# Designing an antibody Fv against the ubiquitin-like domain of DDI1 homolog 2

The target is the ubiquitin-like domain of zebrafish Protein DDI1 homolog 2.

Target sequence: MLLTVFCAPRDRSETTFALDVSPELELRDFLALCELESGIPAGEIQIIYAEQPLQDPTRALGNYGLKDGDVLVLRQAERLR

Starting Fv, numbered sequentially along each chain: VH: EVQLVQSGAEVKKPGASVKVSCKASGYTFTDYYMYWVRQAPGQGLEWIGEIYPPDGTTNFNEKFKSRATLTVDTSTSTAYLELSSLRSEDTAVYYCARLKGDSYWGQGTLVTVSS VL: DIQMTQSPSSLSASVGDRVTITCKASQNIHSLLAWFQQKPGKAPKGLIRSASRLESGVPSRFSGSGSGTDFTLTISSLQPEDFATYYCQQFSIGSKTFGQGTKVEIK

The two are predicted to dock like this:
Amino acid sequence: MLLTVFCAPRDRSETTFALDVSPELELRDFLALCELESGIPAGEIQIIYAEQPLQDPTRALGNYGLKDGDVLVLRQAERLR
Amino acid sequence: EVQLVQSGAEVKKPGASVKVSCKASGYTFTDYYMYWVRQAPGQGLEWIGEIYPPDGTTNFNEKFKSRATLTVDTSTSTAYLELSSLRSEDTAVYYCARLKGDSYWGQGTLVTVSS
Amino acid sequence: DIQMTQSPSSLSASVGDRVTITCKASQNIHSLLAWFQQKPGKAPKGLIRSASRLESGVPSRFSGSGSGTDFTLTISSLQPEDFATYYCQQFSIGSKTFGQGTKVEIK
């Protein structure tokens, strides 16, 4: 499935990228792809779909209800002090 | 523009240590992993390890884990590789690199280990 | 550790030729793969990330494809400046191993 990711980094301009992934892909592997694509460390990435964060790293993207053509927001979480 | 500028060439004896610096500019140093890669003469690229500057989290190639130390100084946006117990086979060009997102490489630092 | 095997080790081609280089992973790495170009005496330069994404400023004659274990770098029309050694690197959790490289020589 082809997903569009609106990337909202903490300290950089917003960007947009597409990823073509299997619905079977687990969230943790999707975060690794997002990191490789954007440079944002996976541990600081929140993926927002339908205004809800995806939180279970072992859950497949299709089990979150993601489908071809869906749009996600990638938000960079604040660094702990 | 992103730049990674490394320290100059080093000549070392077997058993010594070397510390290579890599000063980053043109991007937020604390937002990206820094990678260290080496290349022996006539050979391919070999991953040494990586460090995440904000918290110092590291991963190493097991081959180097006992002898390599990766550190950063976030106040100067500088990464360091220290390699101890040097052998002649450690003669190589050592690179720092930012490898996620668009990639950027330092110019390389030749370390020569000879008796 | 994940082993990365490139093929061929070297090749010779003419300007204008289509060149294909392959990289095989010893286990599934999804699309966690990048391609780099290195000219003699120079630092490597990034070409492709995430198996198929061109880095900024990379000419469109370069393309990447594949997922899982089998990956391909293609140069659609080889140019004189493409004389170099090409490396793949995998970015799975843990080690970040390189392929052994493919030297491309222009006839």
């Amino acid at each position: 499935m082809l997903l569009t990711v609106f990337c909202a980094p903490r300290d950089r301009s917003e960007t947009t990228f597409a990823l073509d992934v299997s619905p079977e892909l687990e969230l943790r592997d999707f975060l690794a792809l997002c990191e490789l694509e954007s440079g944002i460390p996976a541990g600081e990435i929140q993926i927002i779909y339908a205004e809800q964060p995806l939180q279970d790293p072992t859950r497949a993207l299709g089990n979150y209800g993601l489908k071809d053509g869906d749009v996600l927001v990638l938000r960079q979480a604040e660094r702990l002090r | 523009e992103v730049q990674l500028v490394q320290s100059g060439a080093e000549v070392k004896k077997p058993g010594a240590s070397v510390k290579v610096s890599c000063k980053a500019s043109g991007y937020t140093f604390t937002d990206y992993y820094m990678y260290w890669v080496r290349q022996a003469p006539g050979q391919g690229l070999e991953w040494i390890g990586e460090i995440y500057p904000p918290d110092g989290t590291t991963n190493f190639n097991e081959k180097f884990k006992s002898r390599a130390t990766l550190t950063v100084d976030t106040s100067t946006s500088t990464a360091y590789l220290e390699l101890s117990s040097l052998r002649s086979e450690d003669t190589a060009v050592y690179y720092c690199a930012r490898l996620k997102g668009d990639s950027y490489w330092g110019q390389g630092t030749l370390v020569t280990v000879s008796s | 550790d994940i082993q990365m095997t490139q093929s061929p080790s070297s090749l010779s081609a003419s300007v204008g030729d289509r060149v294909t280089i392959t990289c095989k992973a010893s286990q599934n790495i999804h699309s966690l793969l990048a391609w780099f170009q290195q000219k003699p005496g120079k630092a490597p330069k990034g070409l492709i990330r995430s198996a198929s994404r061109l880095e900024s400023g990379v000419p469109s004659r370069f393309s990447g494809s594949g997922s899982g274990t089998d990956f391909t770098l293609t140069i659609s029309s080889l140019q004189p400046e493409d004389f170099a050694t090409y490396y793949c690197q995998q970015f799975s959790i843990g080690s970040k191993t390189f392929g052994q490289g493919t030297k491309v020589e222009i006839k």

All structures and outcomes here are computed predictions, untested by experiment.

## 1. Light-chain R49Q

Light-chain Arg49, a framework residue, lies against target Glu37, forming a salt bridge and a hydrogen bond to its backbone. With R49Q, predicted affinity is far lower, so the starting design remains the baseline. No reliable binding pose emerges. Glutamine may lack the reach or positive charge that suits this acidic target helix.

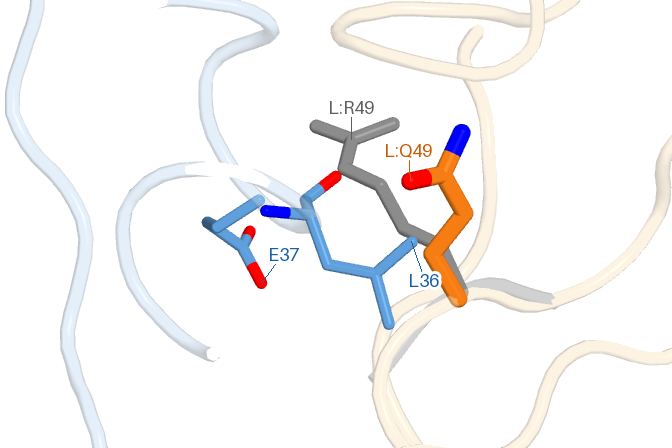
Light-chain R49Q on the earlier pose, with the old side chain gray, the new one orange, and target Leu36 and Glu37 blue. These views use one predicted model apiece and draw its polar contacts as dashes; a bond that most other predictions lack is treated as absent in the text.

## 2. Heavy-chain Y32W

In CDR-H1, heavy-chain Tyr32 rests against target Arg12 and Gly39 and hydrogen-bonds to the arginine. The calculation favors Y32W, which becomes the baseline. Tryptophan keeps the packing but loses the hydrogen bond. Its broader ring may cover these loop residues better.

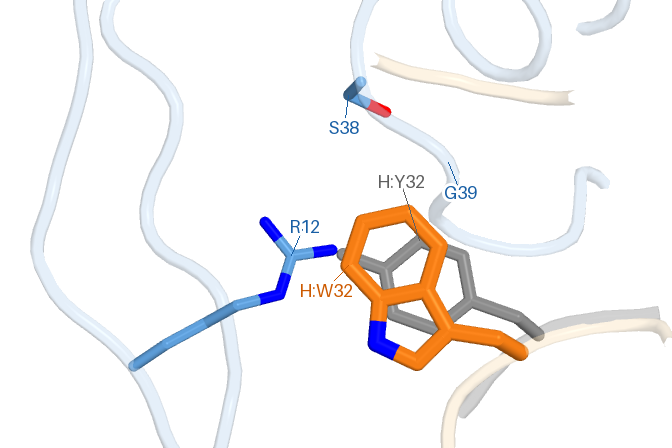
Heavy-chain Y32W with target Arg12, Ser38 and Gly39.

## 3. Heavy-chain G101D

Heavy-chain Gly101 in CDR-H3 forms a backbone-to-backbone hydrogen bond with target Leu36. The G101D variant is expected to be a much weaker binder and is dropped. Its position on the target is uncertain. Such a close backbone approach probably leaves little room for a side chain, especially an acidic one near target Glu37.

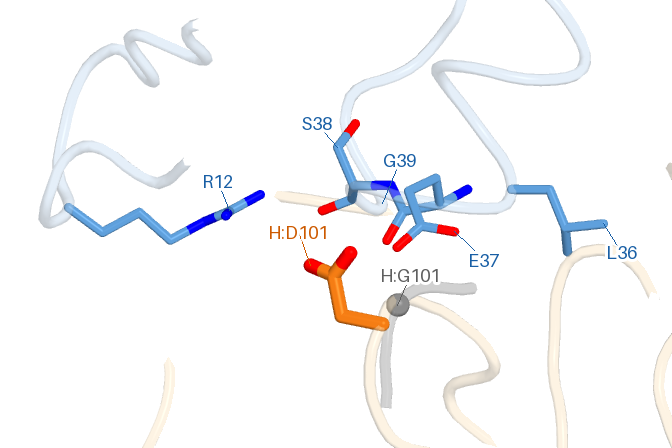
Heavy-chain G101D on the earlier pose, with target Arg12 and Leu36 through Gly39.

## 4. Light-chain L32Y and F91L

Light-chain Leu32 in CDR-L1 touches target Ala32, Leu33 and Leu36, while light-chain Phe91 in CDR-L3 also meets Leu36. Together, L32Y and F91L are strongly disfavored by the calculation, and neither is kept. The complex cannot be modelled with confidence. The pair may spoil the hydrophobic fit against the helix, but their effects cannot be separated.

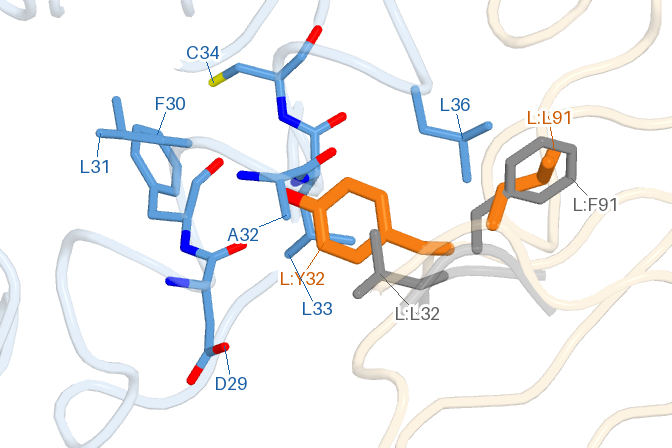
Light-chain L32Y and F91L on the earlier pose, with target residues including Ala32, Leu33 and Leu36.

## 5. Heavy-chain K100V

Heavy-chain Lys100 in CDR-H3 runs alongside target Glu35 and Leu36 and forms a salt bridge with Glu35. Predicted affinity is much lower with K100V, so lysine stays. No dependable pose is found. Short, branched valine cannot pair with the glutamate and probably cannot reproduce lysine's extended packing.

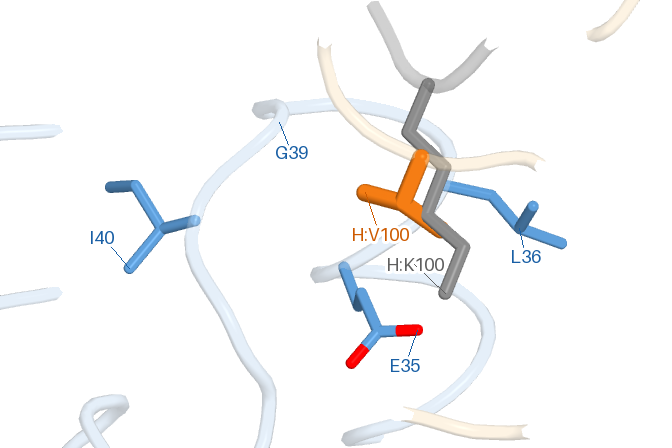
Heavy-chain K100V with target Glu35, Leu36, Gly39 and Ile40.

## 6. Light-chain F91Y

F91Y adds a hydroxyl to light-chain Phe91, whose ring contacts target Leu36. The modelled interface deteriorates sharply, and the baseline stands. The new contacts are uncertain, but the hydroxyl may crowd the site or become buried without a hydrogen-bond partner.

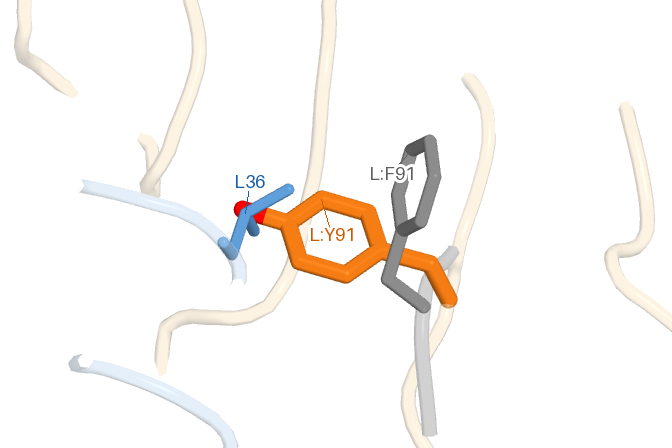
Light-chain F91Y on the earlier pose, with target Leu36.

## 7. Light-chain F91M

F91M replaces the same light-chain ring beside target Leu36 with a flexible, nonpolar side chain. The calculation strongly disfavors it, so phenylalanine is retained. Again, no convincing pose appears. Hydrophobicity alone seems insufficient here, and the flat, rigid shape of the ring may matter.

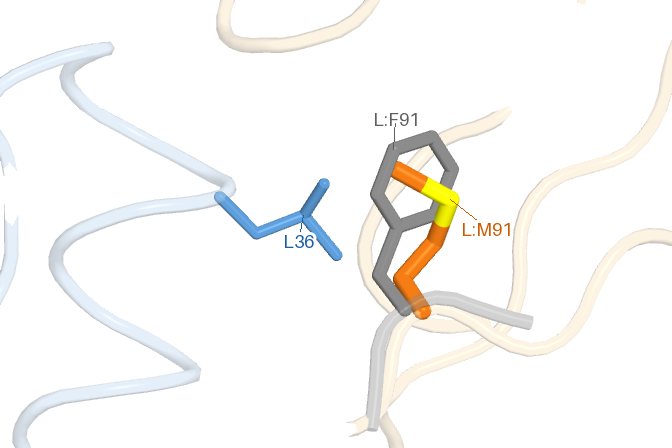
Light-chain F91M with target Leu36.

## 8. Heavy-chain D31G

Heavy-chain Asp31 in CDR-H1 makes salt bridges with target Arg10 and Arg79 but sits near the like charge of target Asp11. With D31G, predicted affinity is higher, and the mutation joins Y32W in the baseline.

The glycine backbone hydrogen-bonds to target Arg12. Heavy-chain Trp32 gains contact with target Ser38, and heavy-chain Tyr33 with target Glu35. Heavy-chain Tyr52 leaves target Glu44 to hydrogen-bond with Gln76, while heavy-chain Thr30 loses its backbone bond to target Arg79. Relief of charge repulsion and added flexibility may let the loop settle more favorably.

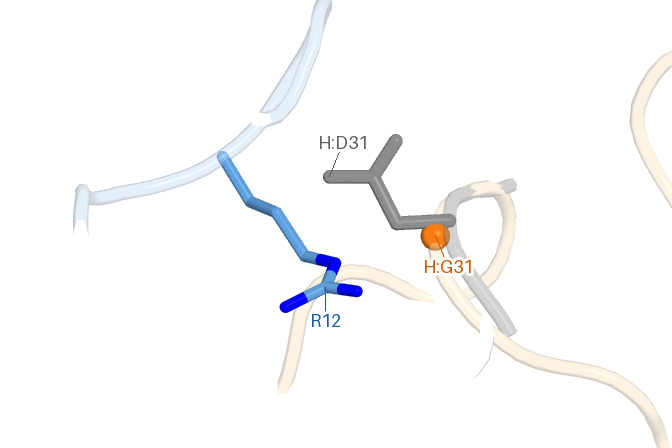
Heavy-chain D31G with target Arg12, the earlier binder superposed on the new pose.

## 9. Heavy-chain Y33L

Heavy-chain Tyr33 in CDR-H1 now contacts target Glu35 and Pro41. The Y33L variant is expected to be a far weaker binder and is set aside. Leucine only grazes target Glu35 and Gly39, while heavy-chain Tyr52 regains its contacts with target Glu44. The branched side chain may fit awkwardly, though the contacts alone do not explain so large a penalty.

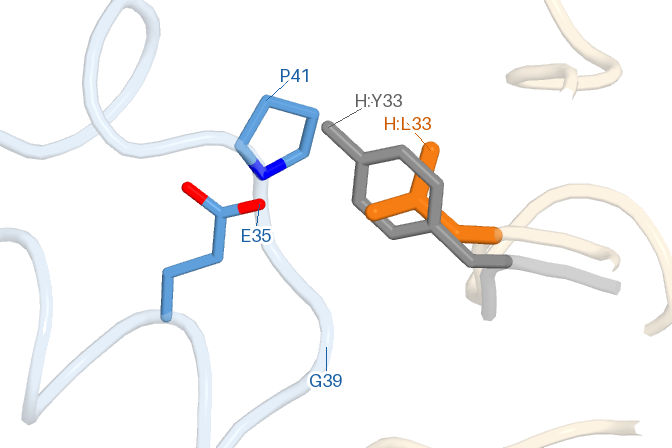
Heavy-chain Y33L with target Glu35, Gly39 and Pro41.

## 10. Light-chain F91Y

Light-chain Phe91, against target Leu36, is again changed to tyrosine, now with heavy-chain D31G present. Predicted affinity is far lower than for the baseline, which is kept. The pose is again unreliable, suggesting that the change in CDR-H1 does nothing to accommodate the hydroxyl.

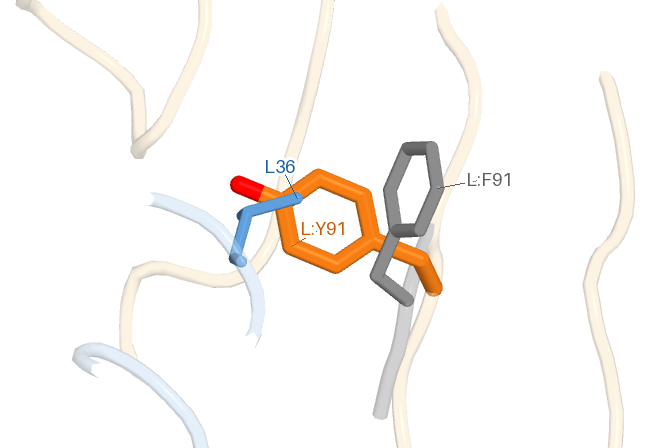
Light-chain F91Y superposed on the earlier pose beside target Leu36.

## 11. Light-chain S50H

Light-chain Ser50 in CDR-L2 hydrogen-bonds to target Glu37. S50H leaves predicted affinity about the same and is not carried forward. Histidine preserves the bond and adds packing against target Leu19, Leu33, Leu36 and Glu37. The cost of burying a bulkier polar ring may offset that extra contact.

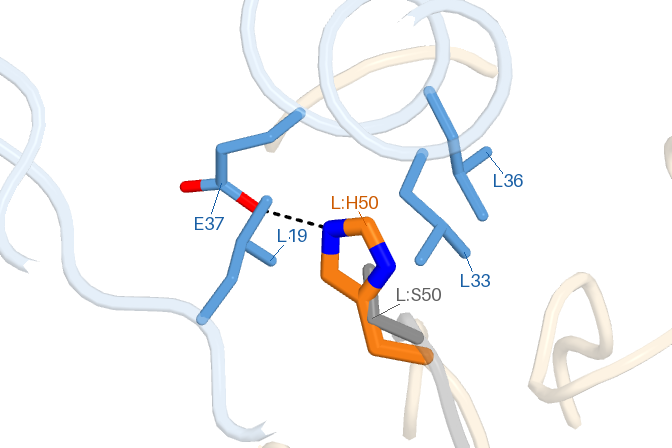
Light-chain S50H with target Leu19, Leu33, Leu36 and Glu37.

## 12. Heavy-chain W32K

Heavy-chain Trp32 covers target Arg12, Ser38 and Gly39. With W32K, the modelled interface deteriorates greatly, so tryptophan stays. Lysine retains only the Gly39 packing and brings a positive charge near Arg12. Among other shifts, heavy-chain Gly31 loses its bond to that arginine. Charge repulsion and the missing aromatic surface probably both contribute.

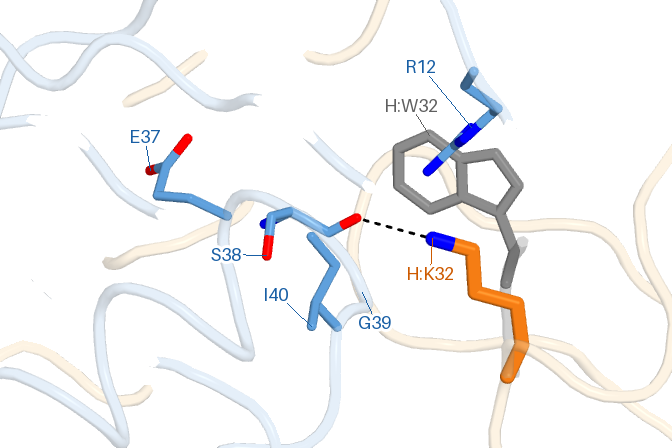
Heavy-chain W32K with target Arg12 and Glu37 through Ile40.

## 13. Light-chain R49K and S50T

Both original residues engage target Glu37, light-chain Arg49 through packing and a salt bridge, and light-chain Ser50 through a hydrogen bond. The variant combining R49K and S50T is expected to be a much stronger binder and becomes the baseline.

Lysine gives up the salt bridge and lies against target Leu36. Threonine keeps the hydrogen bond while touching target Leu19, Leu36 and Glu37. The pair may fit the helix more snugly while preserving positive charge, but neither mutation can be credited alone.

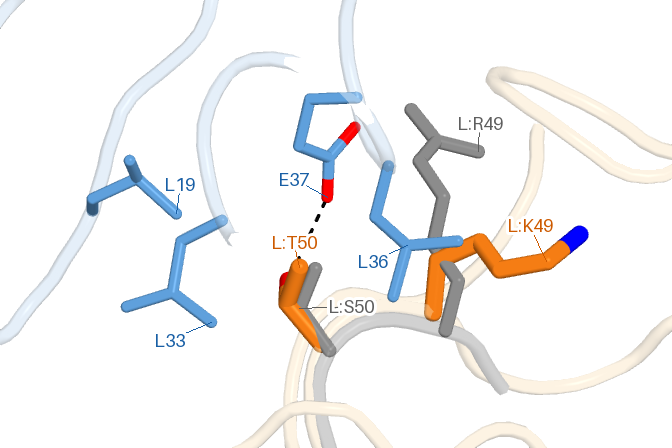
Light-chain R49K and S50T with target Leu19, Leu33, Leu36 and Glu37.

## 14. Heavy-chain Y33S

Y33S removes the ring of heavy-chain Tyr33 from target Glu35 and Pro41. Predicted affinity is essentially unchanged, and the baseline keeps tyrosine. Serine makes no lasting target contact. Heavy-chain Gly31 also loses its bond to target Arg12, and heavy-chain Asp55 its packing against target Arg79. The ring appears dispensable here, so the earlier penalty may reflect leucine's shape or the different baseline.

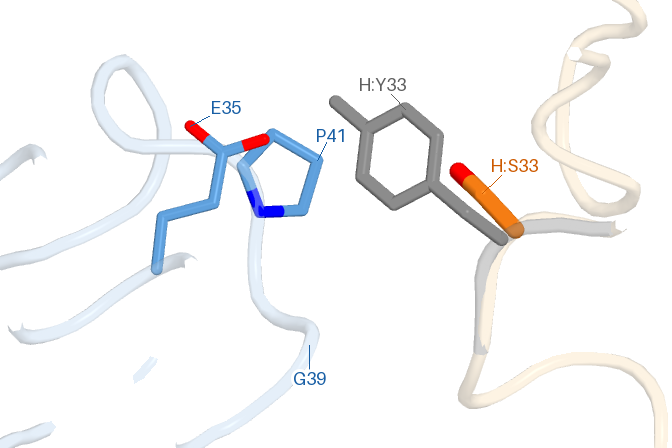
Heavy-chain Y33S with target Glu35, Gly39 and Pro41.

## 15. Heavy-chain D55S

Heavy-chain Asp55 in CDR-H2 touches target Arg79 and forms a salt bridge with it, but also lies near target Glu44. The calculation is roughly indifferent to D55S, so aspartate remains. Serine has no persistent target partner, while heavy-chain Tyr33 gains contact with target Gly39. The lost attraction and the relieved repulsion may cancel.

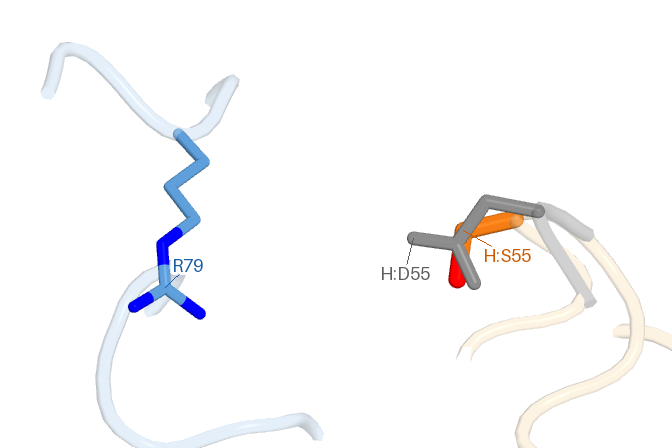
Heavy-chain D55S with target Arg79.

## 16. Light-chain S31F and K49R

Light-chain Ser31 in CDR-L1 just brushes target Leu33, and light-chain Lys49 rests against target Leu36. With S31F and K49R together, predicted affinity is far lower, and both are discarded. No trustworthy pose results. Phenylalanine may be too bulky, or arginine, tolerated earlier, may fit poorly beside light-chain Thr50. This variant cannot distinguish those explanations.

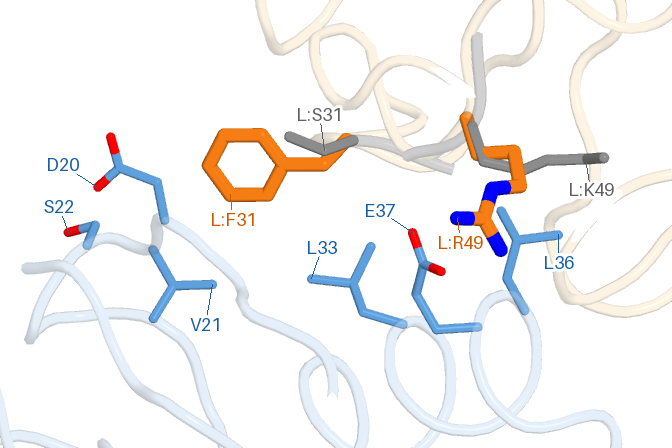
Light-chain S31F and K49R on the earlier pose, with target residues including Leu33, Leu36 and Glu37.

## The final design and what the predictions favor

The best design is variant 13, carrying heavy-chain D31G and Y32W with light-chain R49K and S50T. Its interface is modelled with confidence, and its predicted affinity is far higher than at the start.

Final Fv: VH: EVQLVQSGAEVKKPGASVKVSCKASGYTFTGWYMYWVRQAPGQGLEWIGEIYPPDGTTNFNEKFKSRATLTVDTSTSTAYLELSSLRSEDTAVYYCARLKGDSYWGQGTLVTVSS VL: DIQMTQSPSSLSASVGDRVTITCKASQNIHSLLAWFQQKPGKAPKGLIKTASRLESGVPSRFSGSGSGTDFTLTISSLQPEDFATYYCQQFSIGSKTFGQGTKVEIK

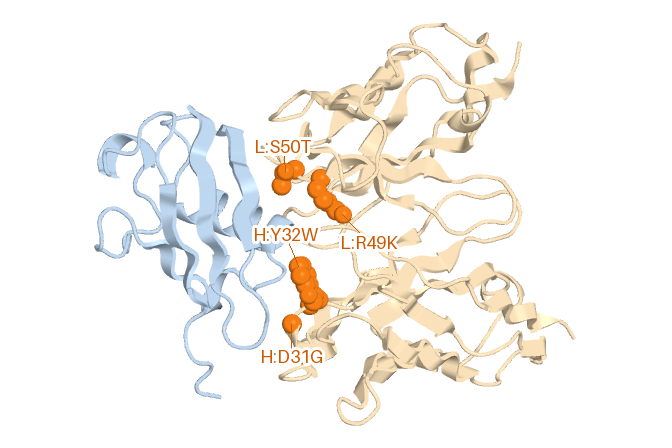
The final complex, with the target pale blue, the binder pale orange, and side chains that differ from the start as orange spheres.

The predictions favor a close fit around target Leu36. On the light chain, this means Phe91, where tyrosine and methionine are both disfavored. It also means Leu32 and the Lys49 and Thr50 pair, although the evidence for these comes from paired mutations. On the heavy chain, Gly101 allows backbone contact, and long, positive Lys100 reaches target Glu35. Light-chain His30 and Arg53 add polar contacts to target Asp29 and Glu37, respectively, but no variant tests them.

Near target Arg12, the calculation prefers glycine at heavy-chain position 31 and a broad aromatic ring at 32. Heavy-chain positions 33 and 55 each tolerate serine, though leucine at 33 is strongly disfavored.

The predictions argue against placing positive charge beside target Arg12, putting an acidic side chain at heavy-chain position 101, or using shorter, neutral residues at heavy-chain 100 and light-chain 49. Added contact alone does not ensure higher predicted affinity, and a salt bridge can be expendable when a like charge lies nearby.